User: The target is ArnR1-like winged helix-turn-helix domain-containing protein, from the Asgard group.
Target sequence: MPAGNRTRYDIYADVISVLQFYGEAGISQIARRANLPIDRAKGIIHFMLSRGLMIKYENPKKRPVVIYSCTTRGYQYLELYKQLSHMVVEITEDEMEFGIDFKIEGI
Starting binder sequence: DEIERLARRAARTGDLDEIRRIAERMSNRDLLRFMAALILFAAADPSPDDPPAPPAPDLRFSEEDIEFLRALLDIFRPILEERRRRA

Computed backbone of the complex, before any changes:
């Protein structure tokens, strides 16, 4: 199988996981840790802000000045997405690229 | 994109019987994407009026959203479990 391309839904989960790990992060850190080109990260962040998964704030005493954090709704999305992925343990017939890691080890 | 469009429309109507019929025809992979999109679009568009007191960090799905999402899980879980049993 080719290396999996993440769906956008995987990417949202990855961004939230980055924010969960760091507490807050700027776009460069988000892009780097979520393995995104910076231009794509801008669009991802814009969408996630519009759905209330993230918030944006400025802190002039820190670098970077603009940082993002995750809302409770964002954490709810991540938790639900993980549960859904677990329910779908075998991705088999669809020729579309997998958004879930179907190499899920025996849990 | 097709799955997202279906999910946006389904979230707007909230027609659970229609959602079940659509989901029963999807592959497991498409179903995961459909469910993920439904979660993202279940929340109403942001109100121009912000919540009066709490900071944005506490923004969560409303009770109505949670009820909708719970109903969706009750629809999708049996579909996935039956498919797993046959696999």
């Amino acid at each position: 199988m080719p290396a999996g391309n993440r769906t956008r839904y995987d990417i949202y989960a990855d961004v939230i996981s980055v924010l969960q790990f760091y507490g807050e992060a700027g776009i460069s850190q988000i892009a780097r840790r979520a393995n995104l080109p910076i231009d794509r990260a801008k669009g991802i962040i814009h969408f996630m802000l519009s759905r209330g998964l993230m918030i944006k704030y400025e802190n002039p005493k820190k670098r970077p000045v603009v940082i993002y954090s995750c809302t409770t709704r964002g954490y709810q999305y991540l938790e639900l997405y993980k549960q859904l992925s677990h329910m779908v343990v075998e991705i088999t017939e669809d020729e579309m690229e997998f958004g879930i890691d179907f190499k899920i080890e025996g849990i | 994109d097709e799955i997202e469009r279906l999910a946006r429309r389904a979230a707007r109507t909230g027609d659970l019987d229609e959602i079940r019929r659509i989901a029963e025809r999807m592959s497991n992979r498409d179903l995961l994407r459909f469910m993920a999109a439904l979660i993202l679009f279940a929340a109403a568009d942001p109100s121009p009026d912000d919540p009066p007191a709490p900071p944005a960090p506490d923004l969560r799905f409303s009770e109505e959203d949670i009820e909708f999402l719970r109903a969706l899980l009750d629809i999708f879980r049996p579909i996935l479990e039956e498919r797993r049993r046959r696999a």

Model: Every structure and every outcome discussed here is computed; none has been measured in an experiment.

User: In the first round, glutamate in place of Pro48, in a binder loop. Is this mutation expected to be affinity-enhancing or affinity-reducing?

Model: Expected to be neither: it ranks level with the starting design, which remains the current lead. Pro48 has no steady contact with the target, and neither does Glu48. The new negative charge probably matters little because it meets nothing on the target.

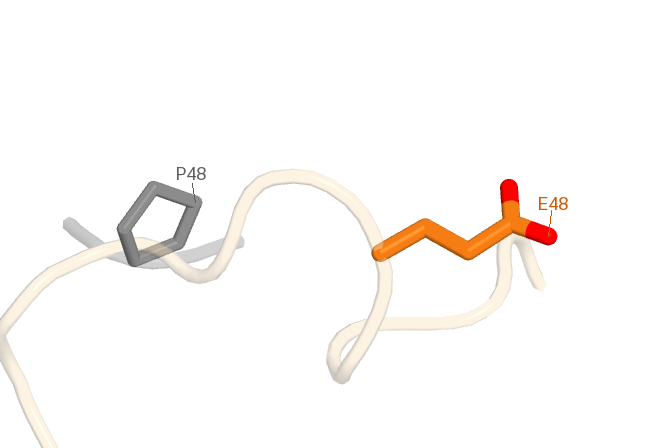
Close-up of glutamate (orange) in place of the binder's Pro48 (gray); target residues are blue in these close-ups, but none lies near enough to be drawn here. Each close-up shows one of several predicted models, with close polar atoms joined by dashes; some don't hold up in repeat predictions, and the text doesn't count them.

User: Next, two mutations together: asparagine in place of Arg29, in helix 3, and lysine in place of Arg84, in helix 4. Is binding to the target tightened or loosened?

Model: Seemingly neither, in the predictions, so the current lead stays. Arg29 makes only a marginal approach to the target's Asp94, and Asn29 loses even that. Lys84 gains packing against the target's Ile91, where Arg84 had no steady contact. Lysine keeps arginine's positive charge, so the change at 84 is a mild one. The pair was tried only together, so any small opposing effects can't be separated.

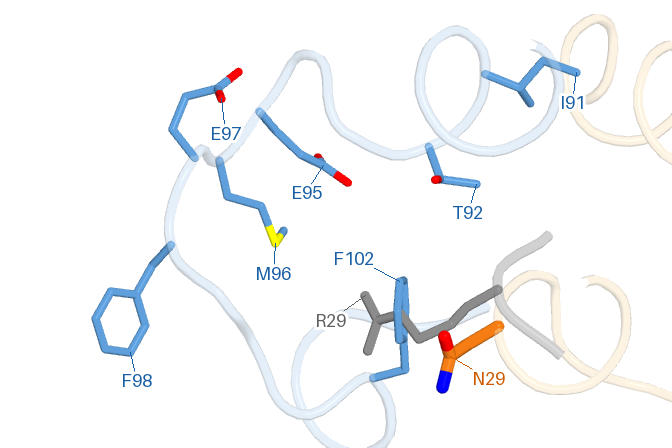
Close-up of asparagine in place of the binder's Arg29, with the target's Ile91, Thr92, Glu95, Met96, Glu97, Phe98 and Phe102.

User: Then isoleucine in place of Leu32, in helix 3, with glutamate in place of Asp45, in a loop. Could these mutations cost the binder some of its grip on the target?

Model: No, the predicted grip stays about as before, and the current lead is unchanged. Leu32 packs on the target's Tyr81, Leu84 and Val88. Ile32 keeps Val88, gives up the other two and picks up Phe98. Asp45 forms a salt bridge with the target's Arg51, while Glu45 only grazes it despite carrying the same charge. Contacts are both lost and gained, which may be why the ranking hardly moves.

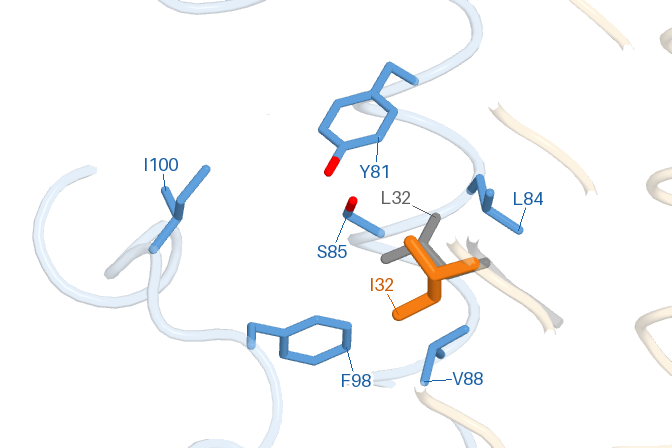
Close-up of isoleucine in place of the binder's Leu32, with the target's Tyr81, Leu84, Ser85, Val88, Phe98 and Ile100.

User: What about alanine in place of Leu59, in a binder loop? Is it expected to be affinity-enhancing or affinity-reducing?

Model: Expected to be reducing: it ranks plainly worse than the current lead and is dropped. The side chain of Leu59 packs on the target's Gly52, Thr71 and Arg73, and all of that packing goes. The backbone hydrogen bonds from position 59 to the target's Thr72 and Arg73 survive. Since this mutation was made alone, the likely reason is the loss of leucine's greasy bulk, which the surviving backbone bonds don't make up for.

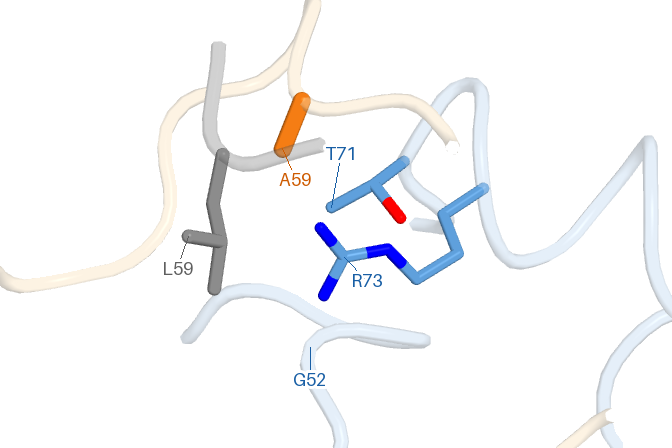
Close-up of alanine in place of the binder's Leu59, with the target's Gly52, Thr71 and Arg73.

User: Now isoleucine in place of Leu69, in helix 4. Is binding tightened or loosened?

Model: Tightened, by the look of the predictions. It ranks plainly better, so the design with Ile69 becomes the current lead. Leu69 only brushes the target's Leu80, whereas Ile69 packs steadily against it. Elsewhere, the binder's Ile39 loses its packing on the target's Tyr77. The two side chains are equally greasy and alike in size, so the benefit probably comes from how isoleucine's shape fits here.

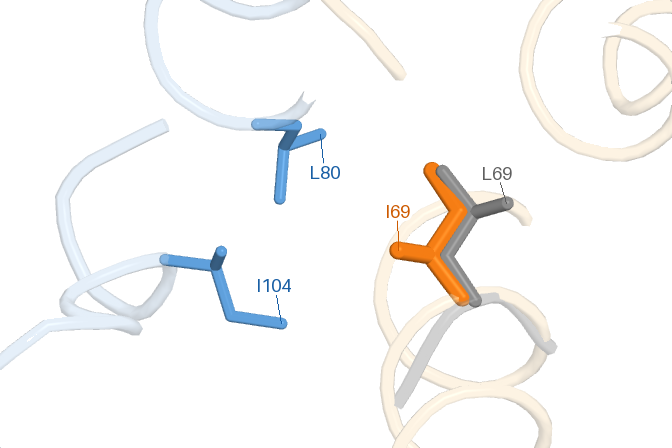
Close-up of isoleucine in place of the binder's Leu69, with the target's Leu80 and Ile104.

User: Starting from that lead, alanine in place of Leu40, in helix 3, plus phenylalanine in place of Ile69. Could this pair cost the binder some of its grip?

Model: Yes, the grip is predicted to loosen, and by a wide margin, so Leu40 and Ile69 both stay. Leu40 packs on the target's Tyr9, Tyr12, Phe47, Leu53 and Tyr77; Ala40 holds on to Phe47 alone, though its backbone still bonds to Arg51. Phe69 still packs on the target's Leu80. The emptied pocket around position 40 is the likelier culprit, but the two mutations came together, so that remains an inference.

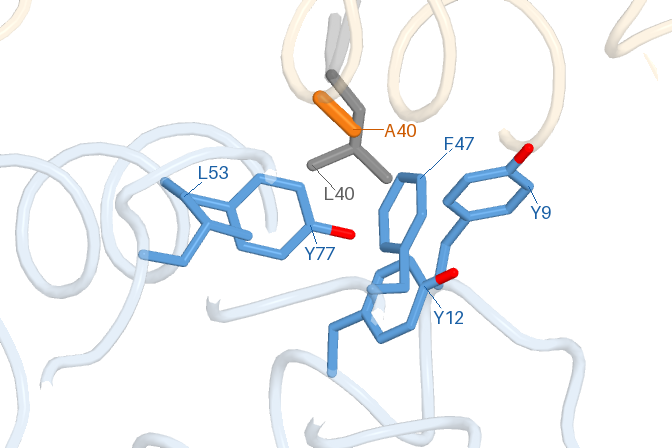
Close-up of alanine in place of the binder's Leu40, with the target's Tyr9, Tyr12, Phe47, Leu53 and Tyr77.

User: Next, two mutations in helix 4: glutamine in place of Leu73 and histidine in place of Arg84. Enhancing or reducing?

Model: Expected to be neither; the current lead holds. Leu73 packs on the target's Leu84, and the more polar Gln73 merely skims Leu80 and Gln83. His84, by contrast, places a side-chain hydrogen bond on the backbone of the target's Ile91, where Arg84 had nothing steady. A loss at one position may be offsetting a gain at the other, but the pair can't show that.

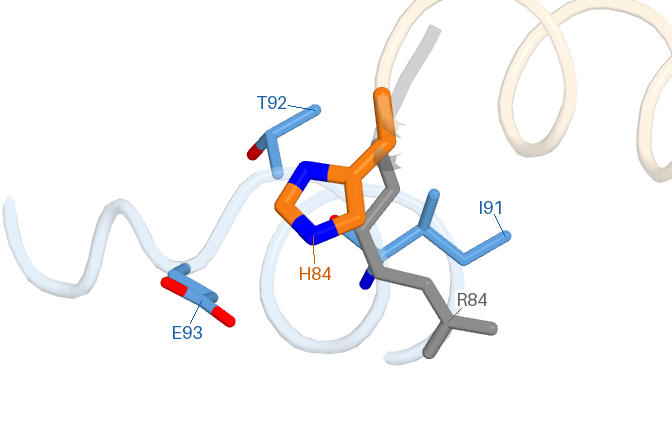
Close-up of histidine in place of the binder's Arg84, with the target's Ile91, Thr92 and Glu93.

User: Back to position 32 in helix 3, with phenylalanine in place of Leu32. Is binding tightened or loosened?

Model: Seemingly neither, according to the predictions, and Leu32 stays in the current lead. That is surprising on contacts alone. Leu32 packs on the target's Tyr81, Leu84 and Ser85; the larger, aromatic Phe32 keeps all three and adds Val88, Phe98 and Ile100. One packing contact, from the binder's Leu40 to the target's Leu53, disappears. The contacts don't explain why so much added packing brings no gain.

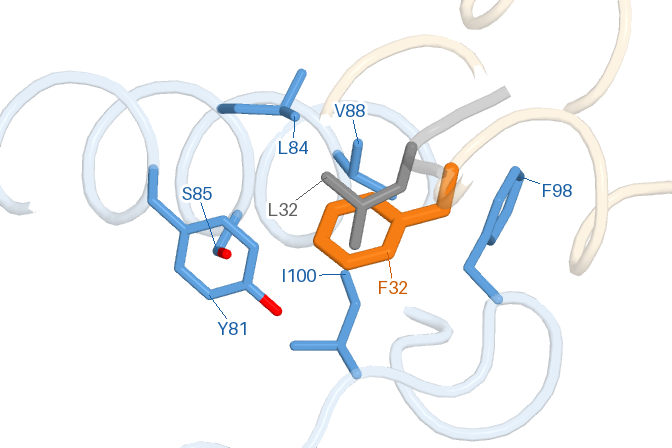
Close-up of phenylalanine in place of the binder's Leu32, with the target's Tyr81, Leu84, Ser85, Val88, Phe98 and Ile100.

User: Now isoleucine in place of Leu40, in helix 3, and threonine in place of Phe76, in helix 4. Could these cost the binder some of its grip?

Model: No, the grip is predicted to tighten. The pair ranks plainly better, and both mutations join Ile69 in the current lead. Ile40 keeps packing on the target's Tyr9, Tyr12, Phe47 and Tyr77, and adds Arg51 while losing Leu53 and the backbone bond to Arg51. Phe76 has no steady contact, but Thr76 packs on the target's Leu84 and Met87. Isoleucine probably suits position 40 because it is still large and greasy, but how the gain divides between the two mutations is unknown.

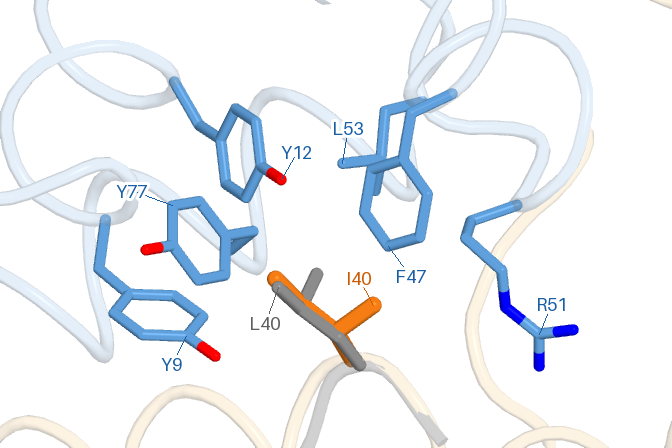
Close-up of isoleucine in place of the binder's Leu40, with the target's Tyr9, Tyr12, Phe47, Arg51, Leu53 and Tyr77.

User: With that as the lead, two loop mutations: glycine in place of Ala44 and alanine in place of Ser47. Enhancing or reducing?

Model: Expected to be neither, so the current lead is kept. Neither Ala44 nor Ser47 has a steady contact with the target. Gly44 gains a backbone hydrogen bond to the target's Arg51, but neighbouring Ala43 loses its own to the same residue. Ala47 still touches nothing. The swap of one backbone bond for another may explain the flat result.

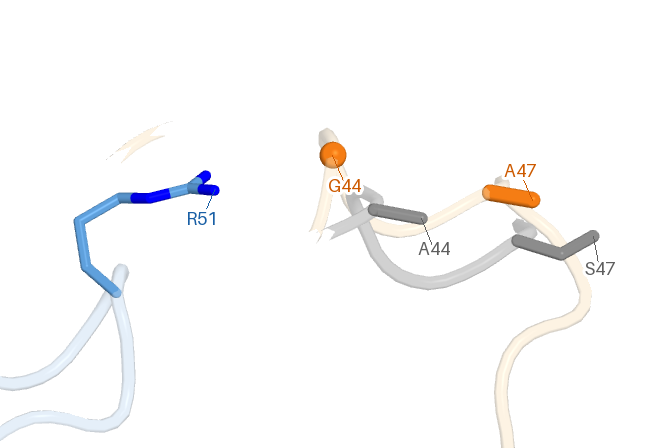
Close-up of glycine in place of the binder's Ala44 and alanine in place of its Ser47, with the target's Arg51.

User: And leucine in place of Ala36, in helix 3? Is binding tightened or loosened?

Model: Seemingly neither, on the predictions; Ala36 stays. Ala36 packs on the target's Tyr9 and Tyr81, and the bulkier Leu36 adds Tyr77 and Leu84. Meanwhile, the binder's Leu32 loses Tyr81, Leu80 loses Thr92 and Glu81 loses Ile91. The extra greasy surface may simply be paid for by those losses.

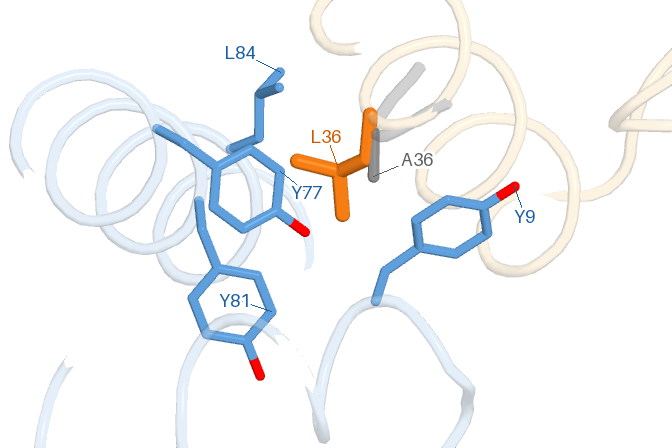
Close-up of leucine in place of the binder's Ala36, with the target's Tyr9, Tyr77, Tyr81 and Leu84.

User: Then proline in place of Ala56, in a loop. Could it cost the binder some of its grip?

Model: No, the predicted grip stays as before, and so does the current lead. Ala56 lies at the fringe of the interface, just grazing the target's Ile55 and Thr71, and Pro56 does the same. With so little contact either way, a small effect is unsurprising.

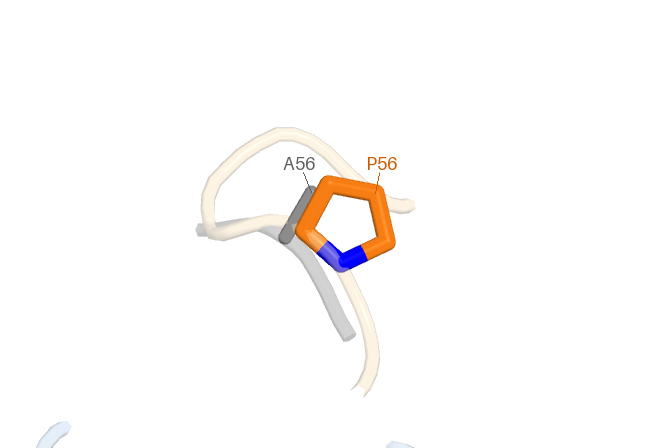
Close-up of proline in place of the binder's Ala56, with no target residue near enough to be drawn.

User: Alanine in place of Ser47 again, this time alone. Enhancing or reducing?

Model: Expected to be neither, and the current lead is unchanged. Serine and alanine both sit clear of the target, so losing the small polar group probably costs nothing at the interface. This fits the earlier round in which Ala47 came with Gly44.

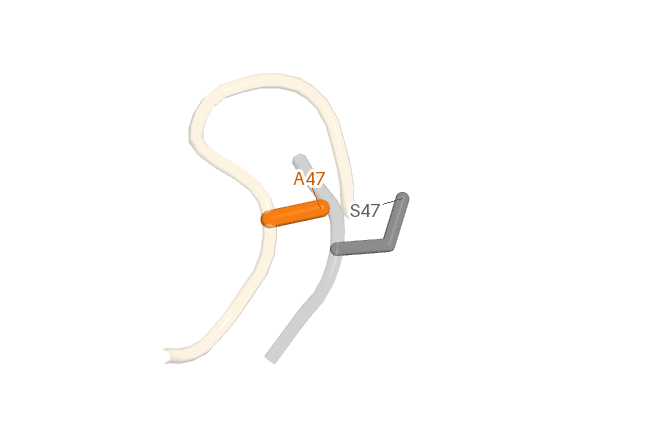
Close-up of alanine in place of the binder's Ser47, with no target residue near enough to be drawn.

User: What of alanine in place of Pro46, in the same loop? Tightened or loosened?

Model: Seemingly neither, as modelled, so Pro46 stays. Neither residue has a steady contact with the target. The binder's Leu32 does lose its packing on the target's Ser85, with no visible effect on the ranking.

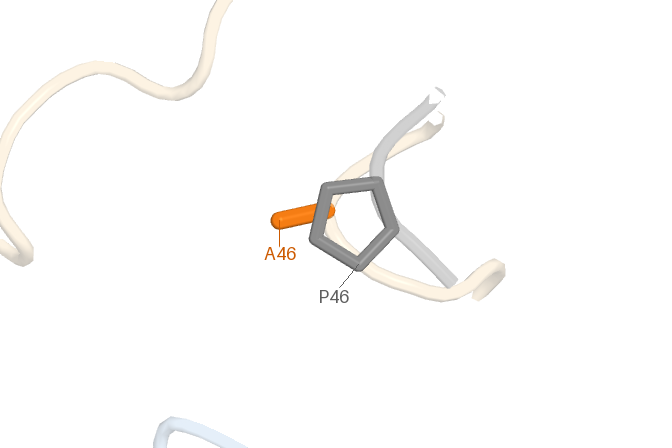
Close-up of alanine in place of the binder's Pro46, with no target residue near enough to be drawn.

User: Now glutamine in place of Pro57, in a loop. Could it cost the binder some of its grip?

Model: No, the grip is predicted to stay about the same, and the current lead remains. Pro57 packs on the target's Ile55 and makes backbone hydrogen bonds to Thr72. Gln57 gives up the packing, keeps a backbone bond to Thr72 and adds hydrogen bonds to the target's Tyr57 and Ser69. Glutamine's polar side chain probably replaces greasy contact with polar contact of similar worth.

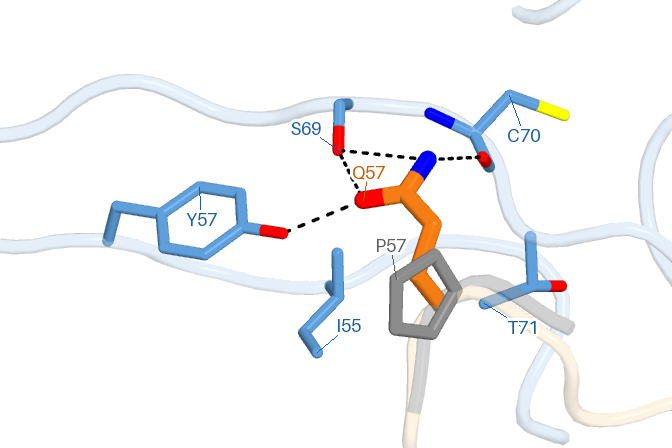
Close-up of glutamine in place of the binder's Pro57, with the target's Ile55, Tyr57, Ser69, Cys70 and Thr71.

User: And two mutations in helix 3: threonine in place of Arg33 and aspartate in place of Phe41. Enhancing or reducing?

Model: Expected to be reducing; the pair ranks plainly worse and is not carried forward. Arg33 packs on the target's Thr7 and Tyr9, and the shorter Thr33 keeps only Tyr9. Phe41 packs on the target's Phe47 and Arg51, and Asp41 has no steady contact. Swapping a large aromatic for a small charged residue beside Phe47 is a plausible cause, but the pair doesn't isolate it.

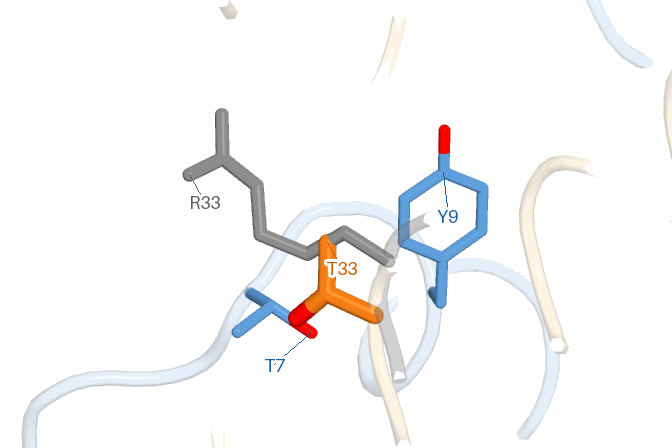
Close-up of threonine in place of the binder's Arg33, with the target's Thr7 and Tyr9.

User: Which design is the overall best, then?

Model: The lead carrying Ile40, Ile69 and Thr76, predicted to be plainly better than the start.
Final binder sequence: DEIERLARRAARTGDLDEIRRIAERMSNRDLLRFMAALIIFAAADPSPDDPPAPPAPDLRFSEEDIEFIRALLDITRPILEERRRRA

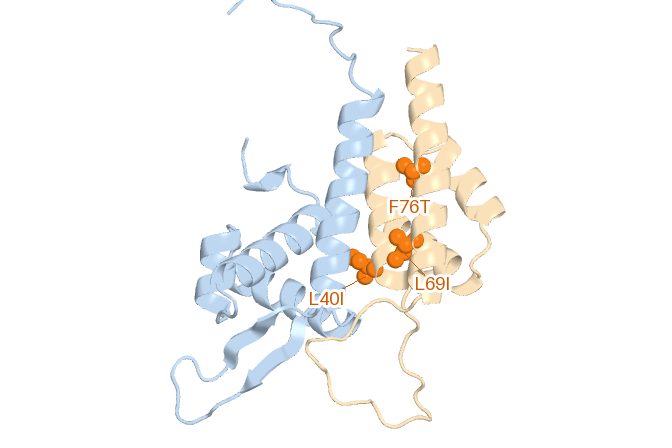
The whole final complex, with the target in pale blue, the binder in pale orange and the side chains that differ from the start as orange spheres.

User: So what does this target want from a binder?

Model: The predictions favor a greasy helix 3 set against the target's Tyr9, Tyr12, Phe47 and Tyr77. Position 40 is central and should be a large aliphatic: isoleucine was in a winning pair, alanine in a badly losing one. Keeping Phe41 against Phe47 and Arg51 looks prudent, though its loss was tested only alongside that of Arg33. In the loop, Leu59 should keep its bulk, the clearest single loss seen. In helix 4, isoleucine at 69 is the clearest single gain, and threonine at 76 is favored more tentatively, having arrived with Ile40.

Charge has a place too: the binder's Asp1 and Glu4 pair with the target's Arg8, and Asp45 with Arg51, though no round tests any of these alone. More contact isn't automatically better, since larger side chains at 32 and 36 bring no predicted gain. Positions 46, 47, 48 and 56 tolerate the changes tried, so they offer freedom but little leverage. Above all, avoid trimming the greasy side chains that fill the interface.